How can a binder grip a surface that mixes charged side chains, greasy patches and strand backbone? Burying a polar group costs it its water, so the binder has to supply a partner in return. The target posing this problem is a phage ABA sandwich domain-containing protein, and the binder is a nanobody.

Target sequence: MNDRELLELAARAAGMNIQRSRLDDPLHRDFLMNGEGVRNPGQCSFPWNPLTDDGDALRLAVTRGLVVTPDRENQRTLVSNSAGHEYCAIYWDQLGEMAATRLAITEAAAEIGKSMGGGE

Starting nanobody: EVQLLESGGGEVQPGGSLRLSCAASGFTGDIPLMSWYRQAPGKQREWVSTIYEGGSTYYAESVKGRFTISRDNAKNTLYLQMSSLRAEDTAVYYCATLESTPGPSGFHEYRSYWGQGTLVTVKP

A model of the two together, with the target as the first chain:
């Protein structure tokens, strides 16, 4: 799954309005904007990217009730739900603790977003 | 067997250019991102650049504007176009990737793979 699809599914899980930027900006503008009060992407948009922004990742985890377990013994982040269903685990050796955790949160939300889409 | 094979390193004058390549093979899962890292003698390995499968790119501040990462998904090949090279860019450059493999019940495990490295030397 590419990063654009990942972010679209994660945004669906968060109940966010999905828009794509008209500008080719690899940092933000191909990704989702908050749906309420959203203008055209090229004008006065607020970018959303839980892969690169700690706050966006934290809000995503809170919105979906994700359990984030930084396992310092095994040097990985595990993301699950309160019922104990495990979504993904990412070791820290390549991306580091924070980026691996953001990716794990986003992947877990994307899996939830897949189940919400049903017929996609 | 997963393999990452870097090439394109060599000696270059300051201000010169090089293009590094990394051929990836043997993966059975998704490869959501590929990265370049570098390690100068006596220093810790540092991140240089990352490209996602969807085309989003990110750069360390020290290389922004001089290096361009790209990816050919059909060939599973990663590139780093380096321009305006400086002495401080001398390092062994490593290709790295993250493979996502689905497990039981939709669980995703991400595994890191690293190449052997290719040496870039910027000489006066």
């Amino acid at each position: 799954m590419n990063d654009r699809e990942l972010l679209e599914l994660a945004a669906r899980a968060a109940g966010m309005n999905i828009q794509r930027s008209r500008l080719d900006d690899p940092l933000h503008r191909d990704f989702l904007m908050n749906g309420e009060g959203v203008r055209n992407p090229g004008q006065c948009s607020f970018p959303w990217n839980p892969l690169t922004d700690d706050g966006d990742a934290l809000r995503l985890a809170v919105t979906r009730g994700l359990v984030v377990t930084p396992d310092r013994e095994n040097q990985r982040t595990l993301v699950s739900n309160s019922a104990g269903h495990e979504y993904c685990a990412i070791y820290w050796d390549q991306l580091g603790e924070m980026a691996a955790t953001r990716l794990a949160i986003t992947e877990a939300a994307a899996e939830i977003g897949k189940s919400m889409g049903g017929g996609e | 067997e997963v393999q990452l094979l870097e090439s394109g390193g060599g000696e270059v004058q300051p201000g010169g250019s090089l293009r590094l390549s990394c051929a990836a093979s043997g993966f059975t899962g998704d490869i959501p991102l590929m990265s370049w890292y570098r390690q100068a003698p006596g220093k810790q390995r540092e991140w240089v650049s990352t490209i996602y499968e969807g085309g989003s790119t990110y750069y360390a501040e020290s290389v922004k504007g001089r290096f361009t990462i790209s990816r050919d998904n059909a060939k599973n090949t990663l590139y780093l176009q380096m321009s305006s090279l400086r002495a401080e860019d001398t390092a062994v450059y490593y290709c790295a990737t993250l493979e996502s493999t689905p497990g039981p019940s939709g669980f995703h495990e991400y595994r890191s793979y690293w190449g052997q490295g290719t040496l870039v030397t910027v000489k006066p």

All structures and outcomes here are computed predictions, and real binding may differ. Numbering is sequential along each chain and follows no antibody scheme. Each mutant alters the running best, initially the starting nanobody, and is compared with it.

## Mutant 1

Problem: What does Phe107Tyr/His108Glu, in the binder's CDR3 loop, do?

Solution: Predicted binding is reduced. In the starting design, Phe107 lies against target residues 86 to 89, and His108 hydrogen-bonds to target Glu111. The mutant cannot be placed reliably. Repulsion between Glu108 and target Glu111 is plausible, but the added tyrosine hydroxyl may also matter.

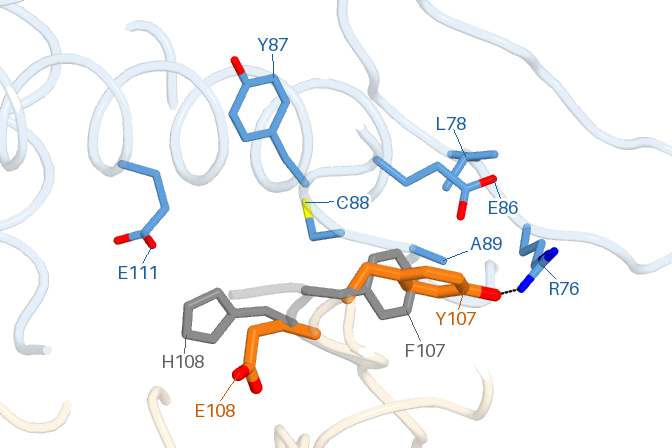
Phe107Tyr/His108Glu, with old side chains gray, new ones orange, and target residues, including Tyr87 and Glu111, blue. In every panel, a dashed line is a polar contact in that particular model; the text counts only contacts that most of the models share.

## Mutant 2

Problem: How does His108Arg fare alone?

Solution: Predicted affinity is higher, and this becomes the running best. Arg108 keeps the backbone hydrogen bonds to target Tyr87 and Ala89 but gives up histidine's contact with target Glu111. Binder Tyr110 and Arg111 gain hydrogen bonds to target Tyr91, although some packing is lost. A positive charge probably suits this acidic neighborhood.

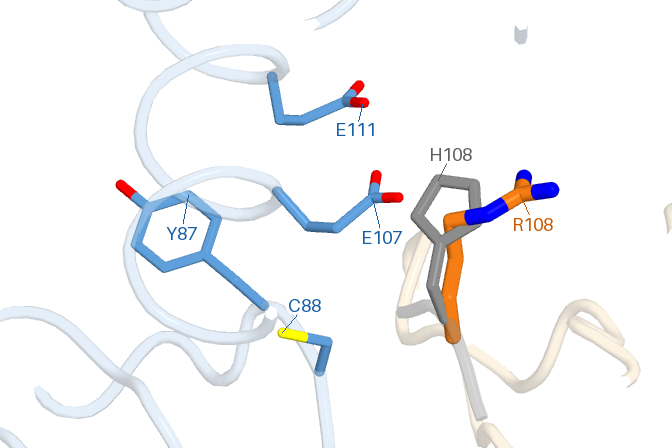
His108Arg beside target Tyr87, Cys88, Glu107 and Glu111.

## Mutant 3

Problem: What follows from Ser56Thr/Arg108Pro, spanning CDR2 and CDR3?

Solution: Computed binding goes down sharply, and no dependable complex emerges. Beforehand, Ser56 hydrogen-bonds to target Asp3 and Arg108 pairs with the target strand. Proline lacks a backbone NH and could break that pairing, though its effect is not separated from threonine's.

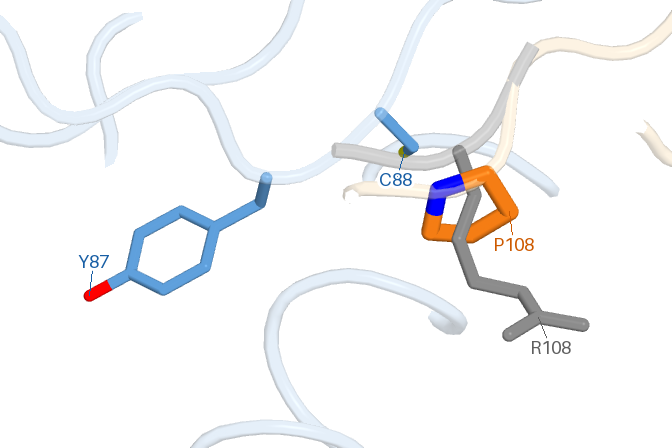
Arg108Pro with target Tyr87 and Cys88.

## Mutant 4

Problem: What happens with a histidine in each of those loops, Glu53His/Tyr110His?

Solution: This mutant comes out far behind in the prediction. His110 still touches target Ile90 and hydrogen-bonds to target Glu107, but loses tyrosine's packing against target Cys88 and the backbone bonds to target Ala89 and Tyr91. His53 only grazes target Asn2, where Glu53 rests. Weaker strand pairing may contribute.

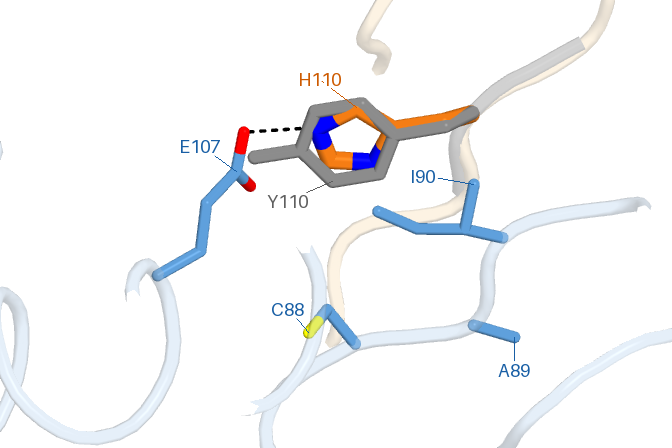
Tyr110His with target Cys88, Ala89, Ile90 and Glu107.

## Mutant 5

Problem: How does Thr97Lys/Tyr110Val, within CDR3, compare?

Solution: Computed binding goes up, and both replacements are carried forward. Lys97 keeps threonine's backbone bond to target Gln94. Val110 retains the strand pairing and contact with target Ile90, while losing target Cys88 and Glu107. Elsewhere, binder Pro32 and Leu98 gain packing. Valine's preference for strands may help, but neither replacement can be credited alone.

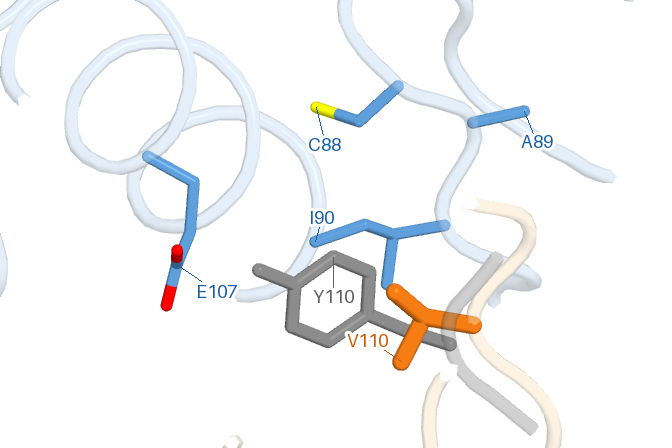
Tyr110Val with target Cys88, Ala89, Ile90 and Glu107.

## Mutant 6

Problem: What is the effect of Gly55Ile/Arg111Gln, in CDR2 and CDR3?

Solution: Predicted affinity is much lower. Gly55 scarcely reaches target Asp3, whereas Ile55 leans on target Arg4, but neighboring Gly54 loses its backbone bond to that aspartate. Gln111 stays against target Tyr91 without arginine's hydrogen bond. Either loss could outweigh the added packing.

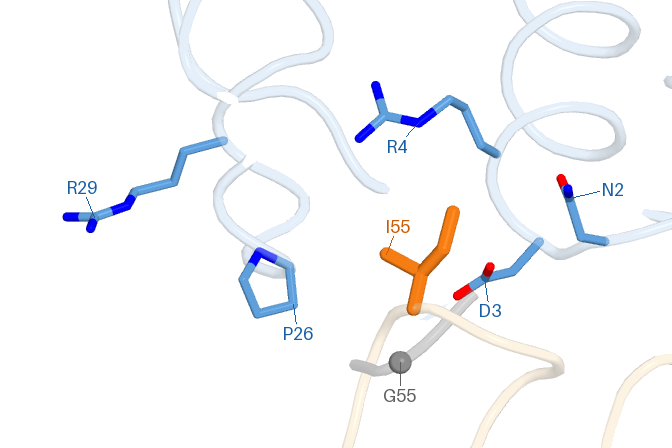
Gly55Ile near target Asn2, Asp3 and Arg4.

## Mutant 7

Problem: Where does the single CDR2 replacement Tyr52Arg rank?

Solution: It falls far behind in the prediction. Tyr52 touches target Asp3 and Leu51; Arg52 forms a salt bridge with the aspartate and leaves the leucine. Binder Glu53 gains a bond to target Met1, but Gly54 loses its bond to target Asp3, Pro32 its contact with target Asn2, and Arg108 a salt bridge to target Glu107. The new charge pair apparently fails to repay these losses.

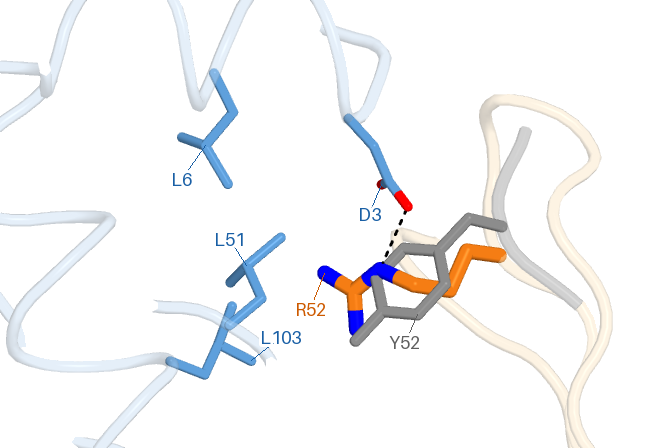
Tyr52Arg among target Asp3, Leu6, Leu51 and Leu103.

## Mutant 8

Problem: What does Phe107Tyr/Arg111Asn do to CDR3's grip?

Solution: Predicted binding is greatly reduced, and the mutant's placement is uncertain. In the running best, Phe107 covers target Leu78 and residues 86 to 89, while Arg111 bonds to target Tyr91. A hydroxyl may fit poorly in that patch, and asparagine may be too short to stand in for arginine.

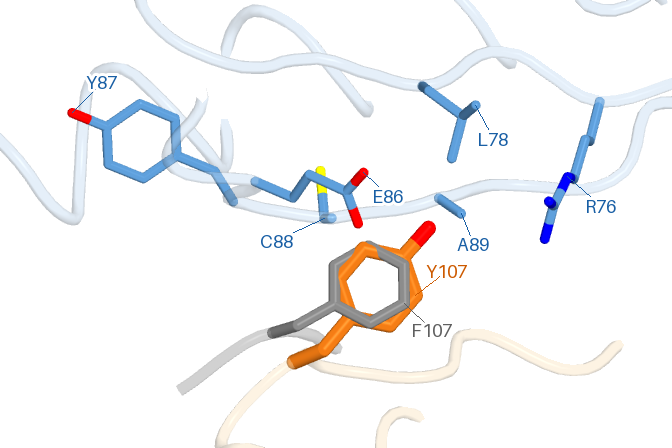
Phe107Tyr with target Leu78, Glu86, Tyr87, Cys88 and Ala89.

## Mutant 9

Problem: What comes of Tyr52Arg/Val110Phe, across CDR2 and CDR3?

Solution: Predicted binding is improved, making this the running best. Arg52 again bridges to target Asp3. Phe110 keeps valine's backbone bonds and extends its packing from target Ile90 to target Cys88 and Glu107, while binder Ser35 gains a bond to target Gln94. Only Val110Phe distinguishes this from mutant 7, so it accounts for the recovery, probably through broader packing. Whether Arg52 itself helps here is unresolved.

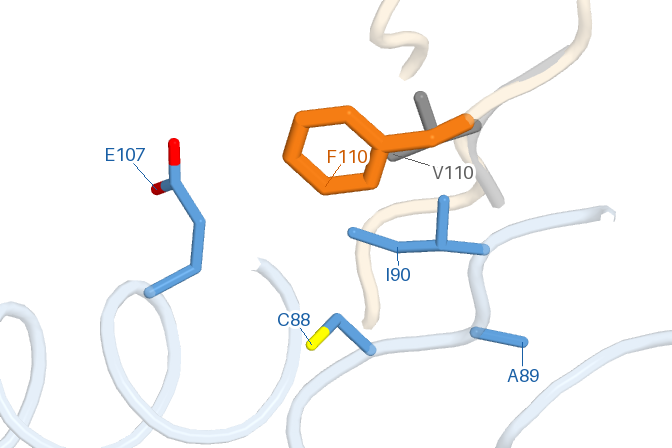
Val110Phe with target Cys88, Ala89, Ile90 and Glu107.

## Mutant 10

Problem: What if two CDR3 arginines change, as in Arg108Asp/Arg111Lys?

Solution: Computed binding drops steeply, with no trustworthy arrangement to inspect. Arg108 pairs with the target strand near target Glu107, which could repel an aspartate. Lysine preserves the charge of Arg111 but may not reproduce its hydrogen bond to target Tyr91.

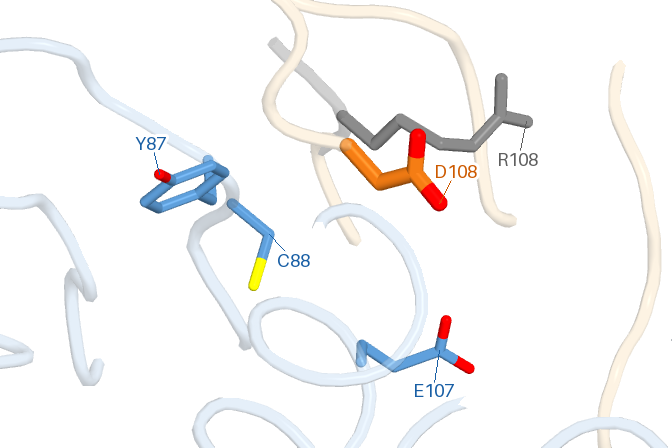
Arg108Asp laid onto the earlier design's pose, with target Tyr87, Cys88 and Glu107.

## Mutant 11

Problem: How does Glu109His, in CDR3, perform?

Solution: Predicted affinity is far lower. His109 still rests on target Tyr91 but lacks glutamate's salt bridge to target Arg76. Binder Phe110 and Arg111 also lose their hydrogen bonds to that tyrosine, suggesting that the bridge helps align this stretch of the loop.

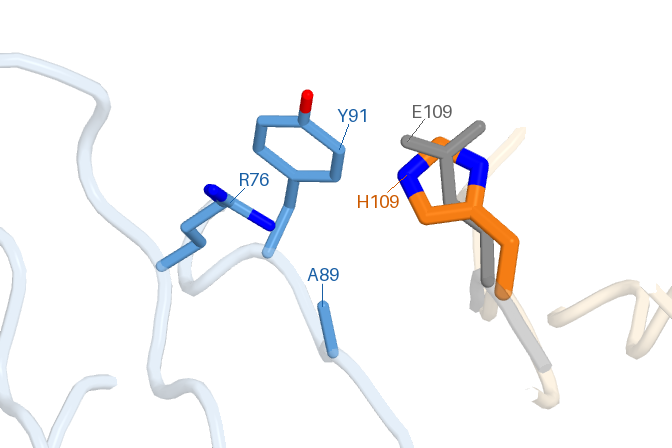
Glu109His with target Arg76, Ala89 and Tyr91.

## Mutant 12

Problem: What results when Arg108His/Phe110Tyr returns two CDR3 positions to their starting residues?

Solution: The pair comes out behind in the prediction. Both positions keep their backbone bonds, and Tyr110 keeps the ring's packing while adding a hydrogen bond to target Glu107. These contacts do not explain the decline, although it agrees with arginine's advantage over histidine in mutant 2.

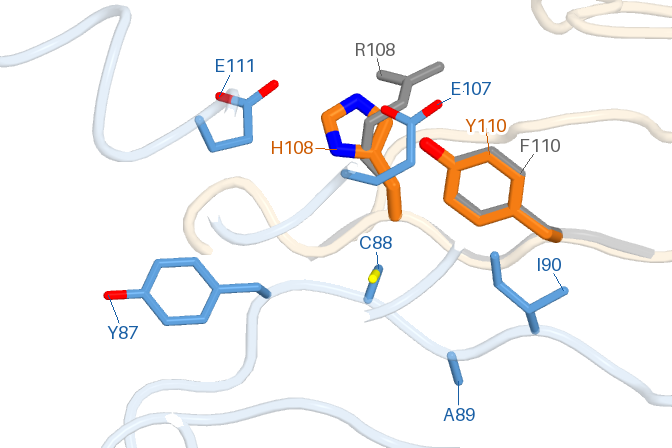
Arg108His/Phe110Tyr with target Tyr87, Ile90, Glu107 and Glu111.

## Mutant 13

Problem: How do neutral side chains in CDR2, Arg52Gln/Glu53Thr, fare?

Solution: Computed binding goes down a long way. Gln52 trades the salt bridge with target Asp3 for a hydrogen bond. Thr53 touches target Asn2 and loses glutamate's hold on target Met1. Binder Arg108 gains salt bridges to target Glu107 and Glu111, seemingly too little compensation.

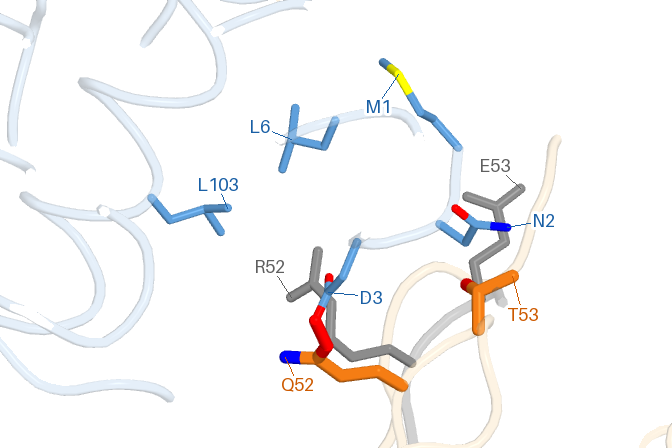
Arg52Gln/Glu53Thr near target Met1, Asn2 and Asp3.

## Mutant 14

Problem: What does Ser56Tyr/Glu109Gln, in CDR2 and CDR3, bring?

Solution: Predicted binding is strongly reduced, and the complex is too uncertain to read. In the running best, Ser56 only brushes target Asp3, while Glu109 pairs with target Arg76. Neutral glutamine cannot form that salt bridge, and tyrosine's bulk may add a separate cost.

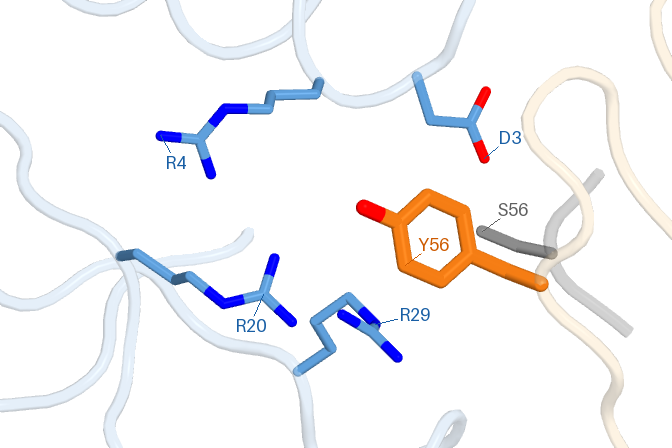
Ser56Tyr with target Asp3, Arg4, Arg20 and Arg29.

## Mutant 15

Problem: What happens with a large aromatic side chain in CDR3, Glu109Trp?

Solution: Predicted affinity is much lower. Glutamate's contacts with target Arg76 and Tyr91 disappear, and Trp109 finds no consistent partner. The nanobody shifts, and its Arg111 loses the bond to target Tyr91. Bulk appears to be no substitute for charge here.

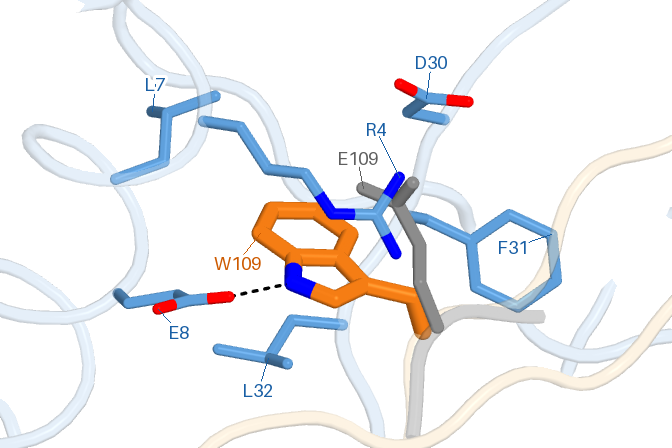
Glu109Trp, with the old binder laid onto the new pose, near target Arg4, Leu7 and Phe31.

## The overall best

Mutant 9 ranks highest and comes out far ahead of the start in the prediction. Relative to the starting nanobody, it carries Tyr52Arg/Thr97Lys/His108Arg/Tyr110Phe.

Final nanobody: EVQLLESGGGEVQPGGSLRLSCAASGFTGDIPLMSWYRQAPGKQREWVSTIREGGSTYYAESVKGRFTISRDNAKNTLYLQMSSLRAEDTAVYYCAKLESTPGPSGFREFRSYWGQGTLVTVKP

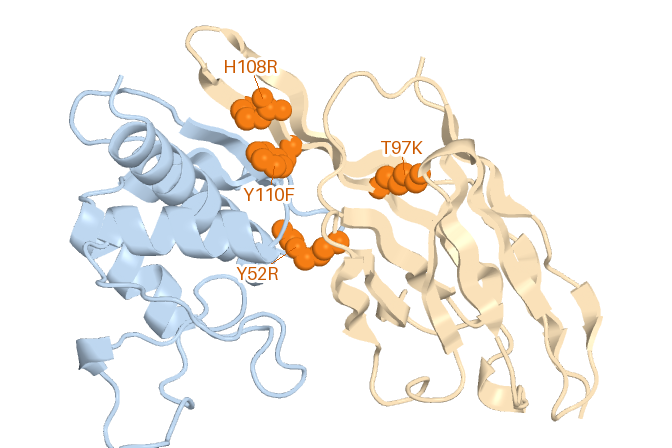
The whole final complex, with the target pale blue, the binder pale orange and side chains that differ from the start as orange spheres.

## What does this target want from a binder?

The predictions favor a CDR3 whose backbone at positions 108 and 110 pairs with target Tyr87, Ala89 and Tyr91. Along that stretch, they favor nonpolar rings at 107 and 110, a positive Arg108 near the target's glutamates, a negative Glu109 facing target Arg76, and Arg111 against target Tyr91. The evidence for binder positions 107 and 111 comes only from paired replacements.

In CDR2, Arg52 and Glu53 hold target Asp3 and Met1, although Arg52 comes out ahead only alongside Phe110. Binder Ser35, Tyr37, Ala96, Ser112 and Trp114 surround target Gln94.

The predictions argue against removing the negative charge at binder position 109. Less directly, they disfavor an acid or proline at 108, tyrosine at 107, shorter side chains at 111, and added bulk at 55 or 56. They favor new polar contacts only when the rest of the interface holds up with them.